The target is nucleoside 2-deoxyribosyltransferase from Streptosporangiales.

Target sequence: MKMGTTERKLFVCYALEGEPLEELQERLELISMGAQDAGFKTYAHIRDAQGWRLNGTPVKEVLEAAFAEIRNADAVLLDLTSSSGRSRRVGLNIEAGYAKALGKPILALWREPDRPNKTTDLADHERSYEHMDQIRRLTGELLSEINVPSVTTV

Starting binder: PPPPPLPPLPSRSRRWYGGGSDEQQLKLIRLLRQIRERRRAAARAAGLDEDDYYYHYYTPAEERKLDRLFRKVYQ

Backbone model:
């Protein structure tokens, strides 16, 4: 029996340049499955605004759209995976900074052994993985850390 | 008779994704893993870096399969 329908929203930041598209798509789908398990809808611009098409939308317009959705989000997840070591995360870092300024919970997910120190240090909670099959569970674990009320202390 | 116009891309409002059925999402993931293995195998056969994505794109058959699954998984 459902009791109320407050929609919980996870904004997902990712690197596009330098990442194989099918690997990014697999990670985003696994993240979305883990978020669904925890009661969250997800937003990822390449999937949800662009339908997995690479278009020439100016960077400013993409970032302004992302800022609007970050304002609507209950949390932000940083996909910090670097598949080739060539990932460019300028847009991700701008989005993370905006989310931090808004006081949104920031979660980070990265692939062993390549922890991106500065960006991951922004996160309130982080997990690392060795195999993509872990991503669904780890996403759910990250989200459970912001879903547990702190009822015992001030 | 002139060919029908291409269907419009989904574009109006940004949509928050609530997920599909597990079966359809897992089918999409299996297809994506098959594509990765084809891409990496092709790179090996050509003596190229398997991690360099700039050289490889989806084949037209892969694009058609993905388009079909996208419609089931995302809308």
């Amino acid at each position: 029996m459902k009791m109320g329908t407050t929609e919980r929203k996870l904004f997902v930041c990712y690197a596009l340049e330098g990442e194989p598209l099918e690997e990014l798509q697999e990670r985003l789908e696994l993240i979305s499955m883990g978020a669904q398990d925890a009661g969250f809808k997800t937003y990822a611009h390449i999937r949800d605004a662009q339908g997995w098409r690479l278009n020439g939308t100016p960077v400013k317009e993409v970032l302004e759209a992302a800022f609007a959705e970050i304002r609507n989000a209950d949390a932000v997840l940083l996909d910090l995976t670097s598949s080739s070591g060539r990932s460019r995360r300028v847009g991700l870092n701008i989005e993370a900074g905006y989310a931090k300024a808004l006081g949104k919970p920031i979660l980070a997910l990265w692939r062993e052994p390549d922890r991106p120190n500065k960006t991951t240090d922004l996160a309130d909670h982080e997990r690392s993985y060795e195999h993509m099959d872990q991503i669904r569970r780890l996403t759910g674990e990250l989200l459970s850390e912001i879903n547990v009320p702190s009822v015992t202390t001030v | 008779p002139p060919p029908p116009p291409l269907p419009p891309l989904p574009s109006r409002s940004r949509r928050w994704y609530g997920g599909g059925s597990d079966e359809q999402q897992l089918k999409l993931i299996r297809l994506l893993r098959q594509i990765r293995e084809r891409r990496r195998a092709a790179a090996r056969a050509a003596g190229l870096d398997e991690d360099d994505y700039y050289y490889h794109y989806y084949t037209p058959a892969e694009e058609r399969k993905l388009d079909r699954l996208f419609r089931k998984v995302y809308q």

All structures and outcomes here come from computational prediction, not from measurement.

## Round 1

Together, p.Gln25Glu and p.Leu28Arg are predicted to be severely damaging. Binder Gln25 hydrogen-bonds to target Glu29, whereas glutamate brings a like charge beside it. Binder Arg28 forms a salt bridge to that same residue, but repulsion and the loss of binder Tyr74's hydrogen bonds may outweigh it.

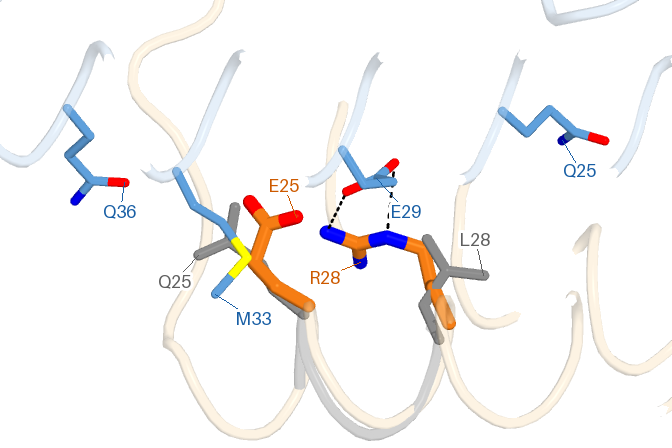
Replacements p.Gln25Glu and p.Leu28Arg near target Glu29 and Met33, with old side chains gray, new ones orange and target residues blue. The close-ups each come from a single predicted structure, whose polar contacts are dashed; the description keeps to bonds found in a majority of the models.

## Round 2

With p.Ile29Val, p.Leu32Gln, p.Tyr58Ile and p.Phe70Val, predicted affinity falls sharply. The original side chains lie against the target's Leu21–Leu30 helical stretch, with binder Phe70 also reaching target Trp52. Smaller or more polar substitutes plausibly weaken this packing, but the variant cannot be placed reliably enough to tell.

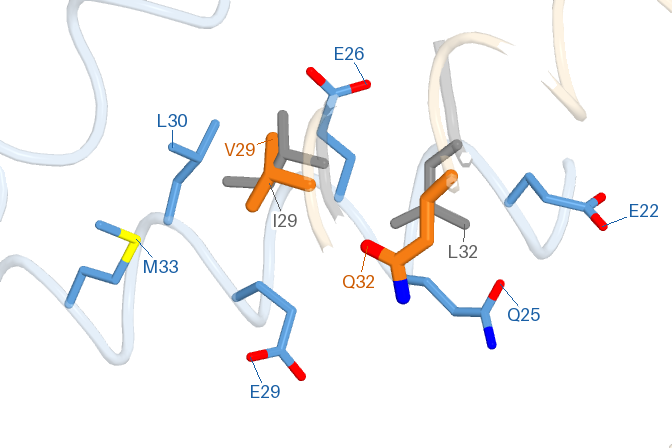
Replacements p.Ile29Val and p.Leu32Gln near target Glu22, Gln25, Glu26, Glu29 and Leu30.

## Round 3

The replacement p.Gly19Pro is predicted to be tolerated. Glycine only grazes target Gln36, while the proline ring rests on target Ser32, Met33 and Gln36. The added contact brings no clear benefit, and the starting binder remains the best design so far.

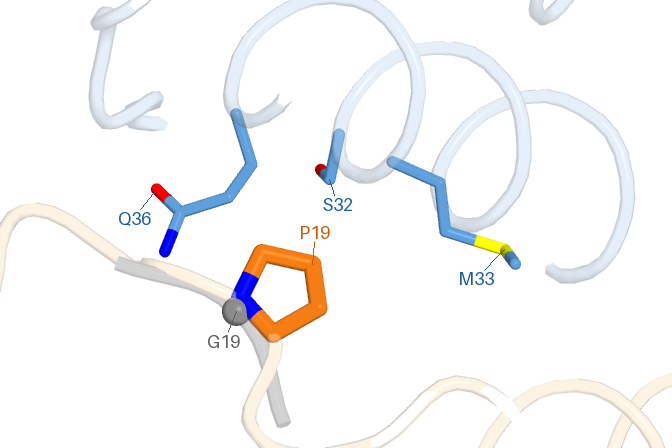
Replacement p.Gly19Pro beside target Ser32, Met33 and Gln36.

## Round 4

A variant carrying p.Leu9Phe and p.Leu32Asn underperforms in silico. Binder position 9 moves from target Arg53 to Trp52. Binder Asn32 gains a hydrogen bond to target Gln25 but loses leucine's contact with target Glu26. Leucine may better cover the nonpolar stems of these polar side chains, though either replacement could be responsible.

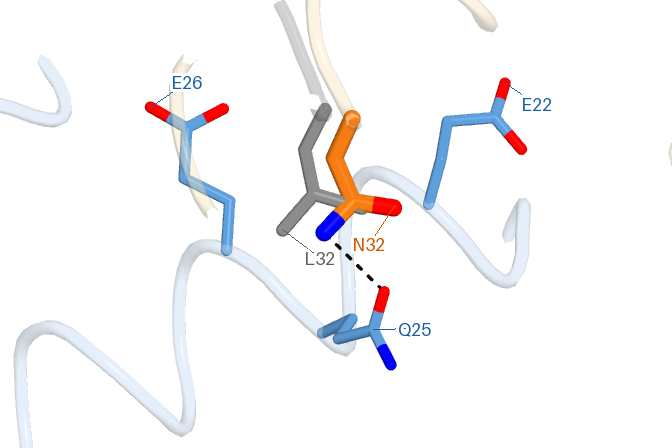
Replacement p.Leu32Asn near target Glu22, Gln25 and Glu26.

## Round 5

Combining p.Gly18Lys, p.Asp22Trp, p.Leu32Met and p.Arg33Glu is predicted to be highly damaging. No dependable binding arrangement emerges. Binder Asp22 originally pairs with target Arg136, and binder Arg33 with target Glu26 and Asp133. Removing these salt bridges and facing acid with acid is a likely cause.

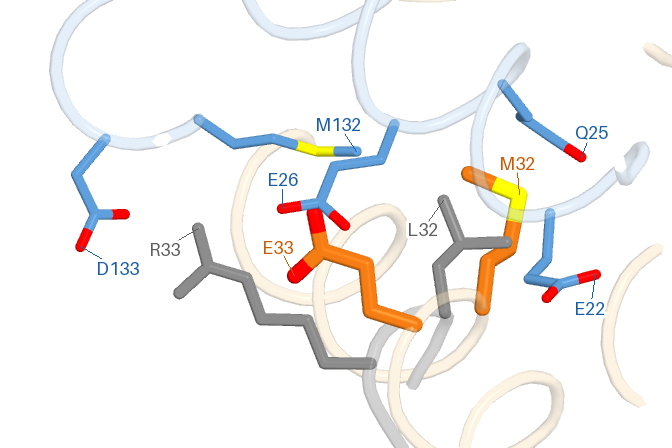
Replacements p.Leu32Met and p.Arg33Glu, laid onto the earlier design's pose, near target Glu22, Gln25, Glu26 and Asp133.

## Round 6

Predicted affinity rises with p.Pro7Ala, p.Pro8Asp, p.Arg15Gly and p.Gly18Thr. Binder positions 7, 8 and 15 have little target contact before or after. Binder Thr18, unlike glycine, packs against target Lys41 and makes a backbone hydrogen bond to target Gln36. This may steady the loop, although no replacement is tested alone. All four are carried forward in the new best design so far.

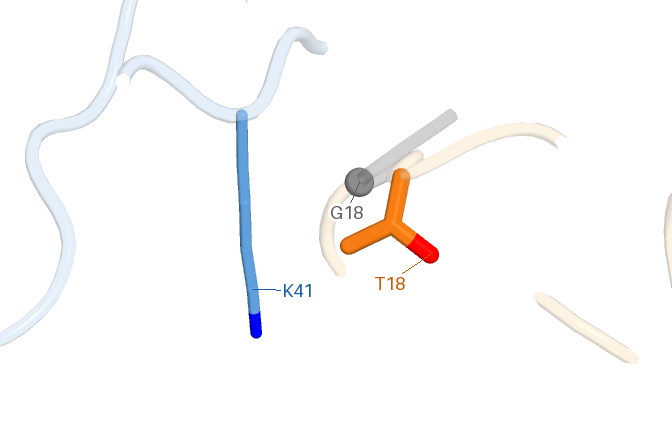
Replacement p.Gly18Thr beside target Lys41.

## Round 7

The pair p.Leu9Ile and p.Tyr17His is predicted to be damaging. Binder position 9 is marginal either way. Binder His17 preserves tyrosine's backbone hydrogen bond to target Thr42 and its contact with target Arg47, but loses the hydrogen bond to target Glu29 and packing against Glu29 and Ser32. The shorter ring probably cannot span this site.

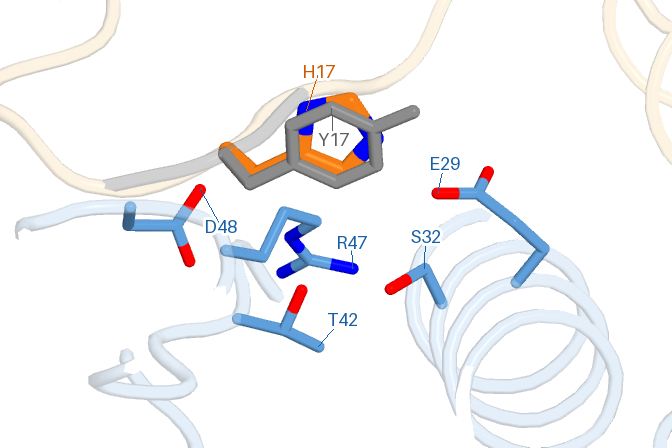
Replacement p.Tyr17His among target Glu29, Ser32, Thr42 and Arg47.

## Round 8

Introducing p.Ser13Arg and p.Arg36Met makes predicted affinity fall steeply. Binder Arg13 finds no lasting partner where serine brushed target Asp48 and Ala49. Binder Met36 still touches target Glu23 but loses arginine's contact with Glu22 and salt bridge to Glu26. Binder Arg39 also loses its bridge to target Glu23, though binder Arg40 gains one. A neutral side chain seems poorly suited to this acidic patch.

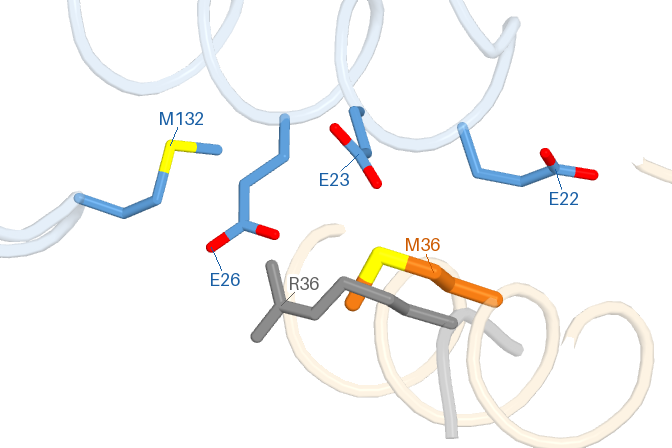
Replacement p.Arg36Met near target Glu22, Glu23 and Glu26.

## Round 9

With p.Arg33Thr and p.Ile35Met, the binder underperforms badly in silico. It shifts on the target, and Met35 loses isoleucine's contact with target Glu22. Binder Thr33 now touches that glutamate, but cannot replace arginine's salt bridges to target Glu26 and Asp133. As in round 5, this suggests that the arginine anchors the helix, without isolating its effect.

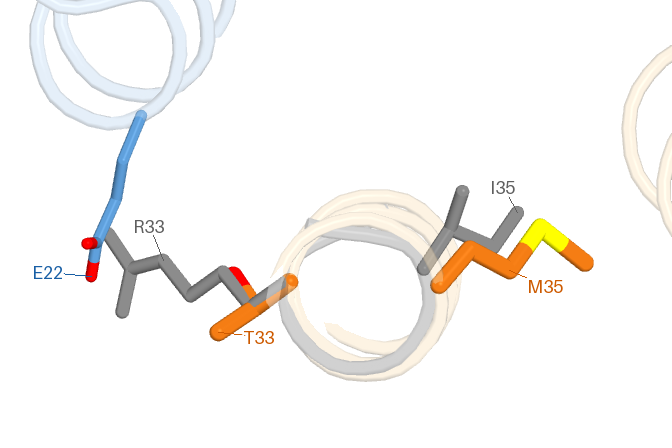
Replacements p.Arg33Thr and p.Ile35Met near target Glu22, with the old binder laid onto the new pose.

## Round 10

Predicted affinity falls with p.Arg14Val and p.Trp16Tyr. Binder position 14 contributes little contact in either form. Binder Trp16 lies against target Lys9–Phe11, Lys41–Tyr43, Glu69 and Ala73. Tyrosine loses target Phe11 and Ala73, and its hydrogen bond goes to the backbone of Glu69. The larger indole ring probably fills this site better.

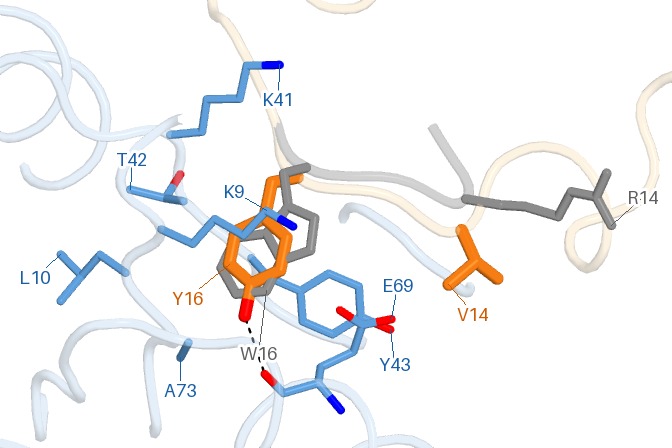
Replacements p.Arg14Val and p.Trp16Tyr near target Lys9, Leu10, Tyr43, Glu69 and Ala73.

## Round 11

On the current background, p.Gly19Pro is predicted to be tolerated. Proline again covers target Ser32, Met33 and Gln36, adding a backbone hydrogen bond to Gln36. Losses nearby, including binder Leu26's contact with target Met33, may cancel the gain. It is not retained.

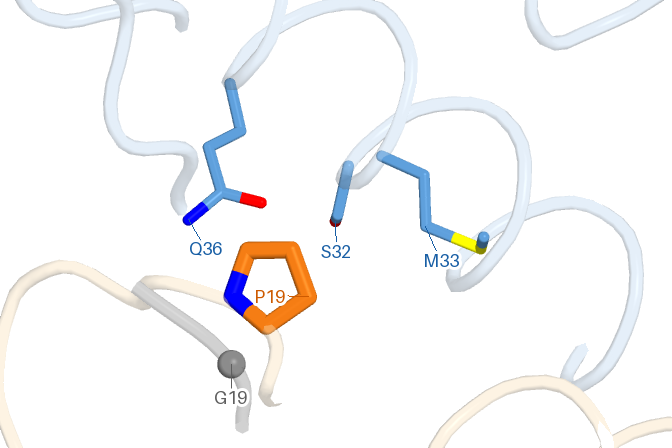
Replacement p.Gly19Pro next to target Ser32, Met33 and Gln36.

## Round 12

After p.Gly20Ser, predicted affinity holds steady. Serine makes a backbone hydrogen bond to target Gln36, which glycine only skims. Meanwhile, binder Tyr17 loses its hydrogen bond to target Glu29 and binder Tyr74 gains one. The exchange appears even, and glycine stays.

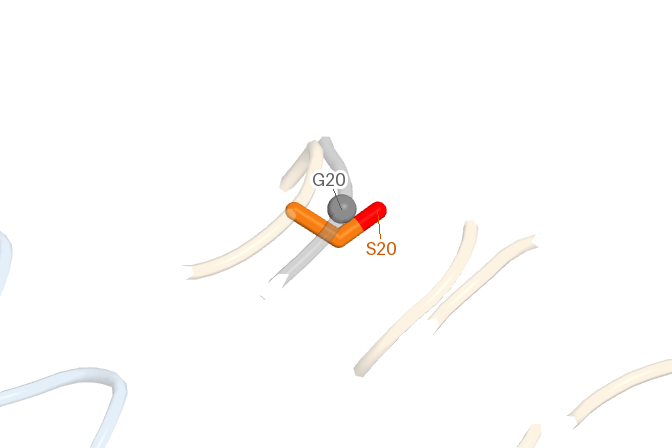
Replacement p.Gly20Ser, with no target residue close enough to be drawn.

## Round 13

A binder with p.Ser13Gly and p.Phe70Arg matches the best design so far in silico. Glycine gives up only faint contacts. Binder Arg70 keeps phenylalanine's packing against target Trp52 and adds a hydrogen bond to target Gln25, while binder Tyr58 loses contacts. An aromatic ring seems unnecessary at position 70, but neither replacement is kept.

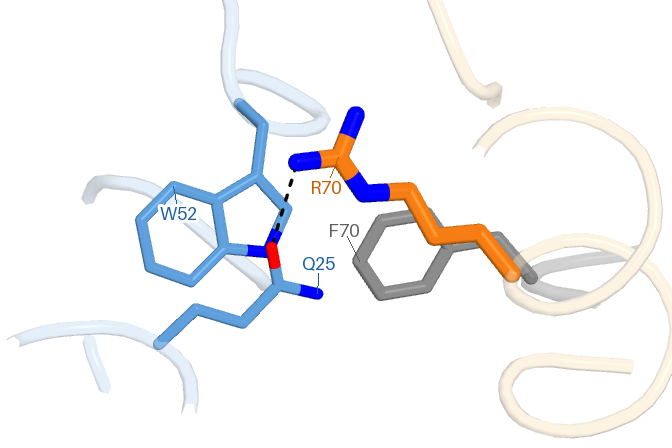
Replacement p.Phe70Arg beside target Gln25 and Trp52.

## Round 14

The set p.Leu6Tyr, p.Ala7Val, p.Gln25Phe and p.Leu26Ala is predicted to be strongly damaging. Binder positions 6 and 7 hardly engage the target. Binder Phe25 still meets target Met33 but loses glutamine's hydrogen bonds to target Glu29 and Gln36, while binder Ala26 no longer reaches Met33. Binder Tyr17 and Ile29 also stop packing against target Glu29, suggesting that a bulky ring beside a shortened neighbor fits poorly.

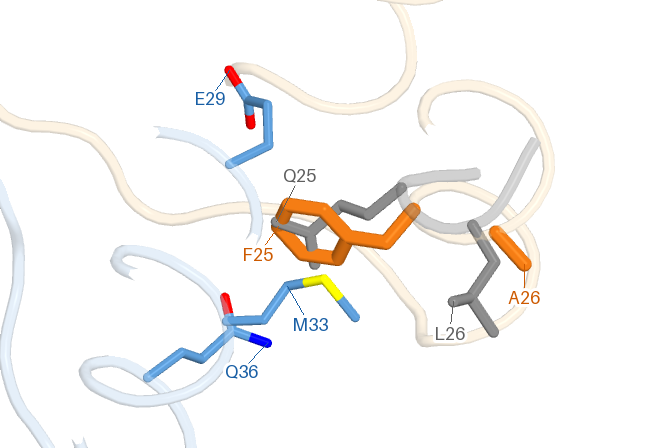
Replacements p.Gln25Phe and p.Leu26Ala near target Glu29, Met33 and Gln36.

## Round 15

Predicted affinity falls markedly with p.Pro5Met, p.Ser13Arg, p.Gly20Thr and p.Ile35Ala. Binder positions 5, 13 and 20 remain peripheral, and Ala35 touches target Glu22 as isoleucine does. Binder Tyr17 loses its hold on target Glu29, but that also happens harmlessly in round 12. The contacts leave this decline largely unexplained.

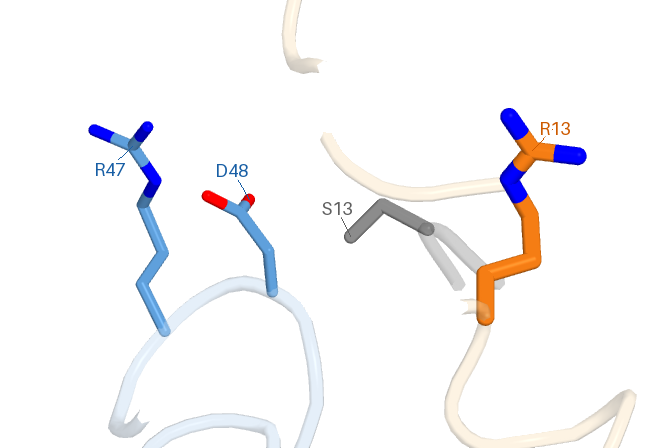
Replacement p.Ser13Arg near target Arg47 and Asp48.

## Round 16

On its own, p.Phe70Met is predicted to be advantageous. Methionine packs against target Trp52, as phenylalanine does. Binder Tyr74 gains hydrogen bonds to target Gln25 and Glu29, while binder Tyr58 loses its bond to target Gln25. The flexible, nonpolar chain may fit the tryptophan better and let Tyr74 settle. This becomes the best design so far.

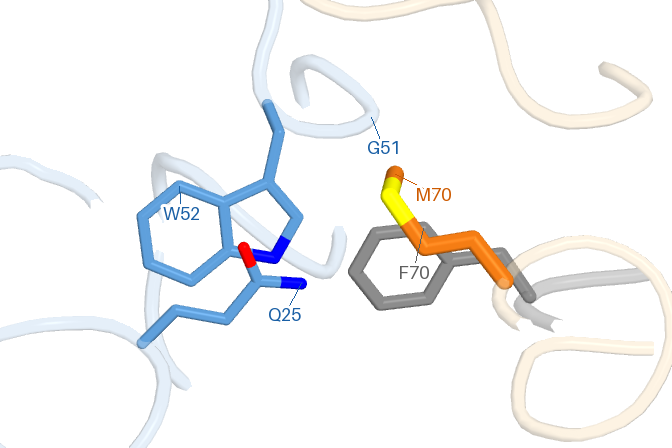
Replacement p.Phe70Met near target Gln25, Gly51 and Trp52.

## Round 17

Adding p.Gly19Pro and p.Gln25Val yields a binder that outperforms the best design so far in silico. Proline again contacts target Ser32, Met33 and Gln36. Binder Val25 trades glutamine's hydrogen bond to target Glu29 for packing against it, and still touches Met33. That bond is therefore dispensable, and the trouble in rounds 1 and 14 may instead involve charge and bulk. Proline alone is neutral on earlier backgrounds, so the gain may reflect valine or the combination. Both are carried forward.

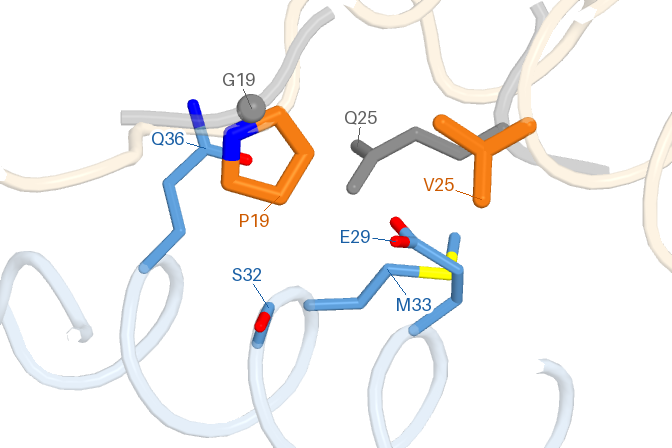
Replacements p.Gly19Pro and p.Gln25Val beside target Glu29, Ser32, Met33 and Gln36.

## Round 18

Predicted affinity is essentially unchanged by p.Arg12Leu. Arginine's salt bridge to target Asp48 gives way to a glancing contact with target Gly51. This loop ion pair apparently contributes little, perhaps because water competes for both charges. Arginine stays.

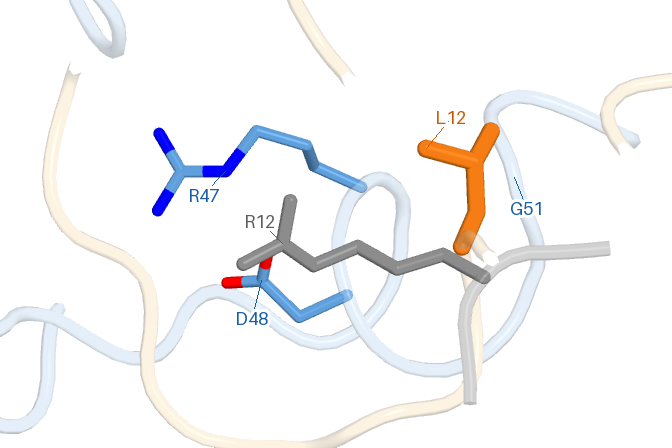
Replacement p.Arg12Leu near target Arg47, Asp48 and Gly51.

## Round 19

The replacement p.Tyr54Asn is predicted to be tolerated. Tyrosine packs against and hydrogen-bonds to target Arg86, whereas asparagine has no persistent partner. The contact seems expendable, but nothing is gained and tyrosine stays.

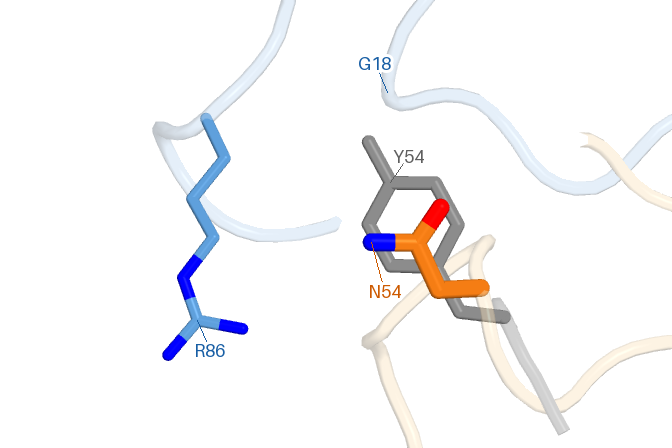
Replacement p.Tyr54Asn near target Gly18 and Arg86.

## What the predictions favor

The best design overall comes from round 17. It carries p.Pro7Ala, p.Pro8Asp, p.Arg15Gly, p.Gly18Thr, p.Gly19Pro, p.Gln25Val and p.Phe70Met, and far outperforms the starting binder in silico, with a confidently modelled interface.

Final binder: PPPPPLADLPSRSRGWYTPGSDEQVLKLIRLLRQIRERRRAAARAAGLDEDDYYYHYYTPAEERKLDRLMRKVYQ

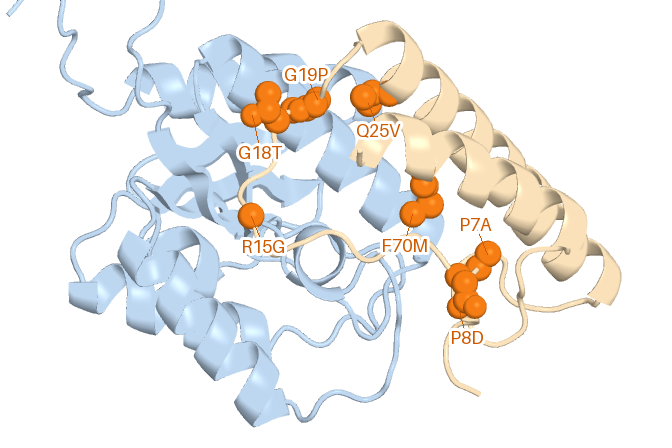
The whole final complex, with the target pale blue, the binder pale orange and side chains that differ from the start as orange spheres.

In the binder's loop, the predictions favor large aromatics: Trp16 against the target's strands, and Tyr17 pairing with the backbone of target Thr42 while reaching Glu29. Binder Thr18 and Pro19 fit beside target Gln36.

Along the binder's first helix, they favor aliphatic side chains at 25, 26, 29, 32 and 35, covering the target from Glu22 to Met33. Binder arginines at 33, 36 and 39 complement the acidic patch of target Glu22, Glu23, Glu26 and Asp133, while binder Asp22 pairs with target Arg136. At target Trp52, binder methionine at 70 is preferred, with Tyr74 hydrogen-bonding alongside. The side chains at binder positions 12 and 54 appear dispensable.

The predictions disfavor smaller rings at binder positions 16 and 17, an acid or bulky ring at 25, polar residues at 32, and loss of arginine at 33 or 36. These cautions come from combined replacements, so they are less certain than the isolated preference for Met70.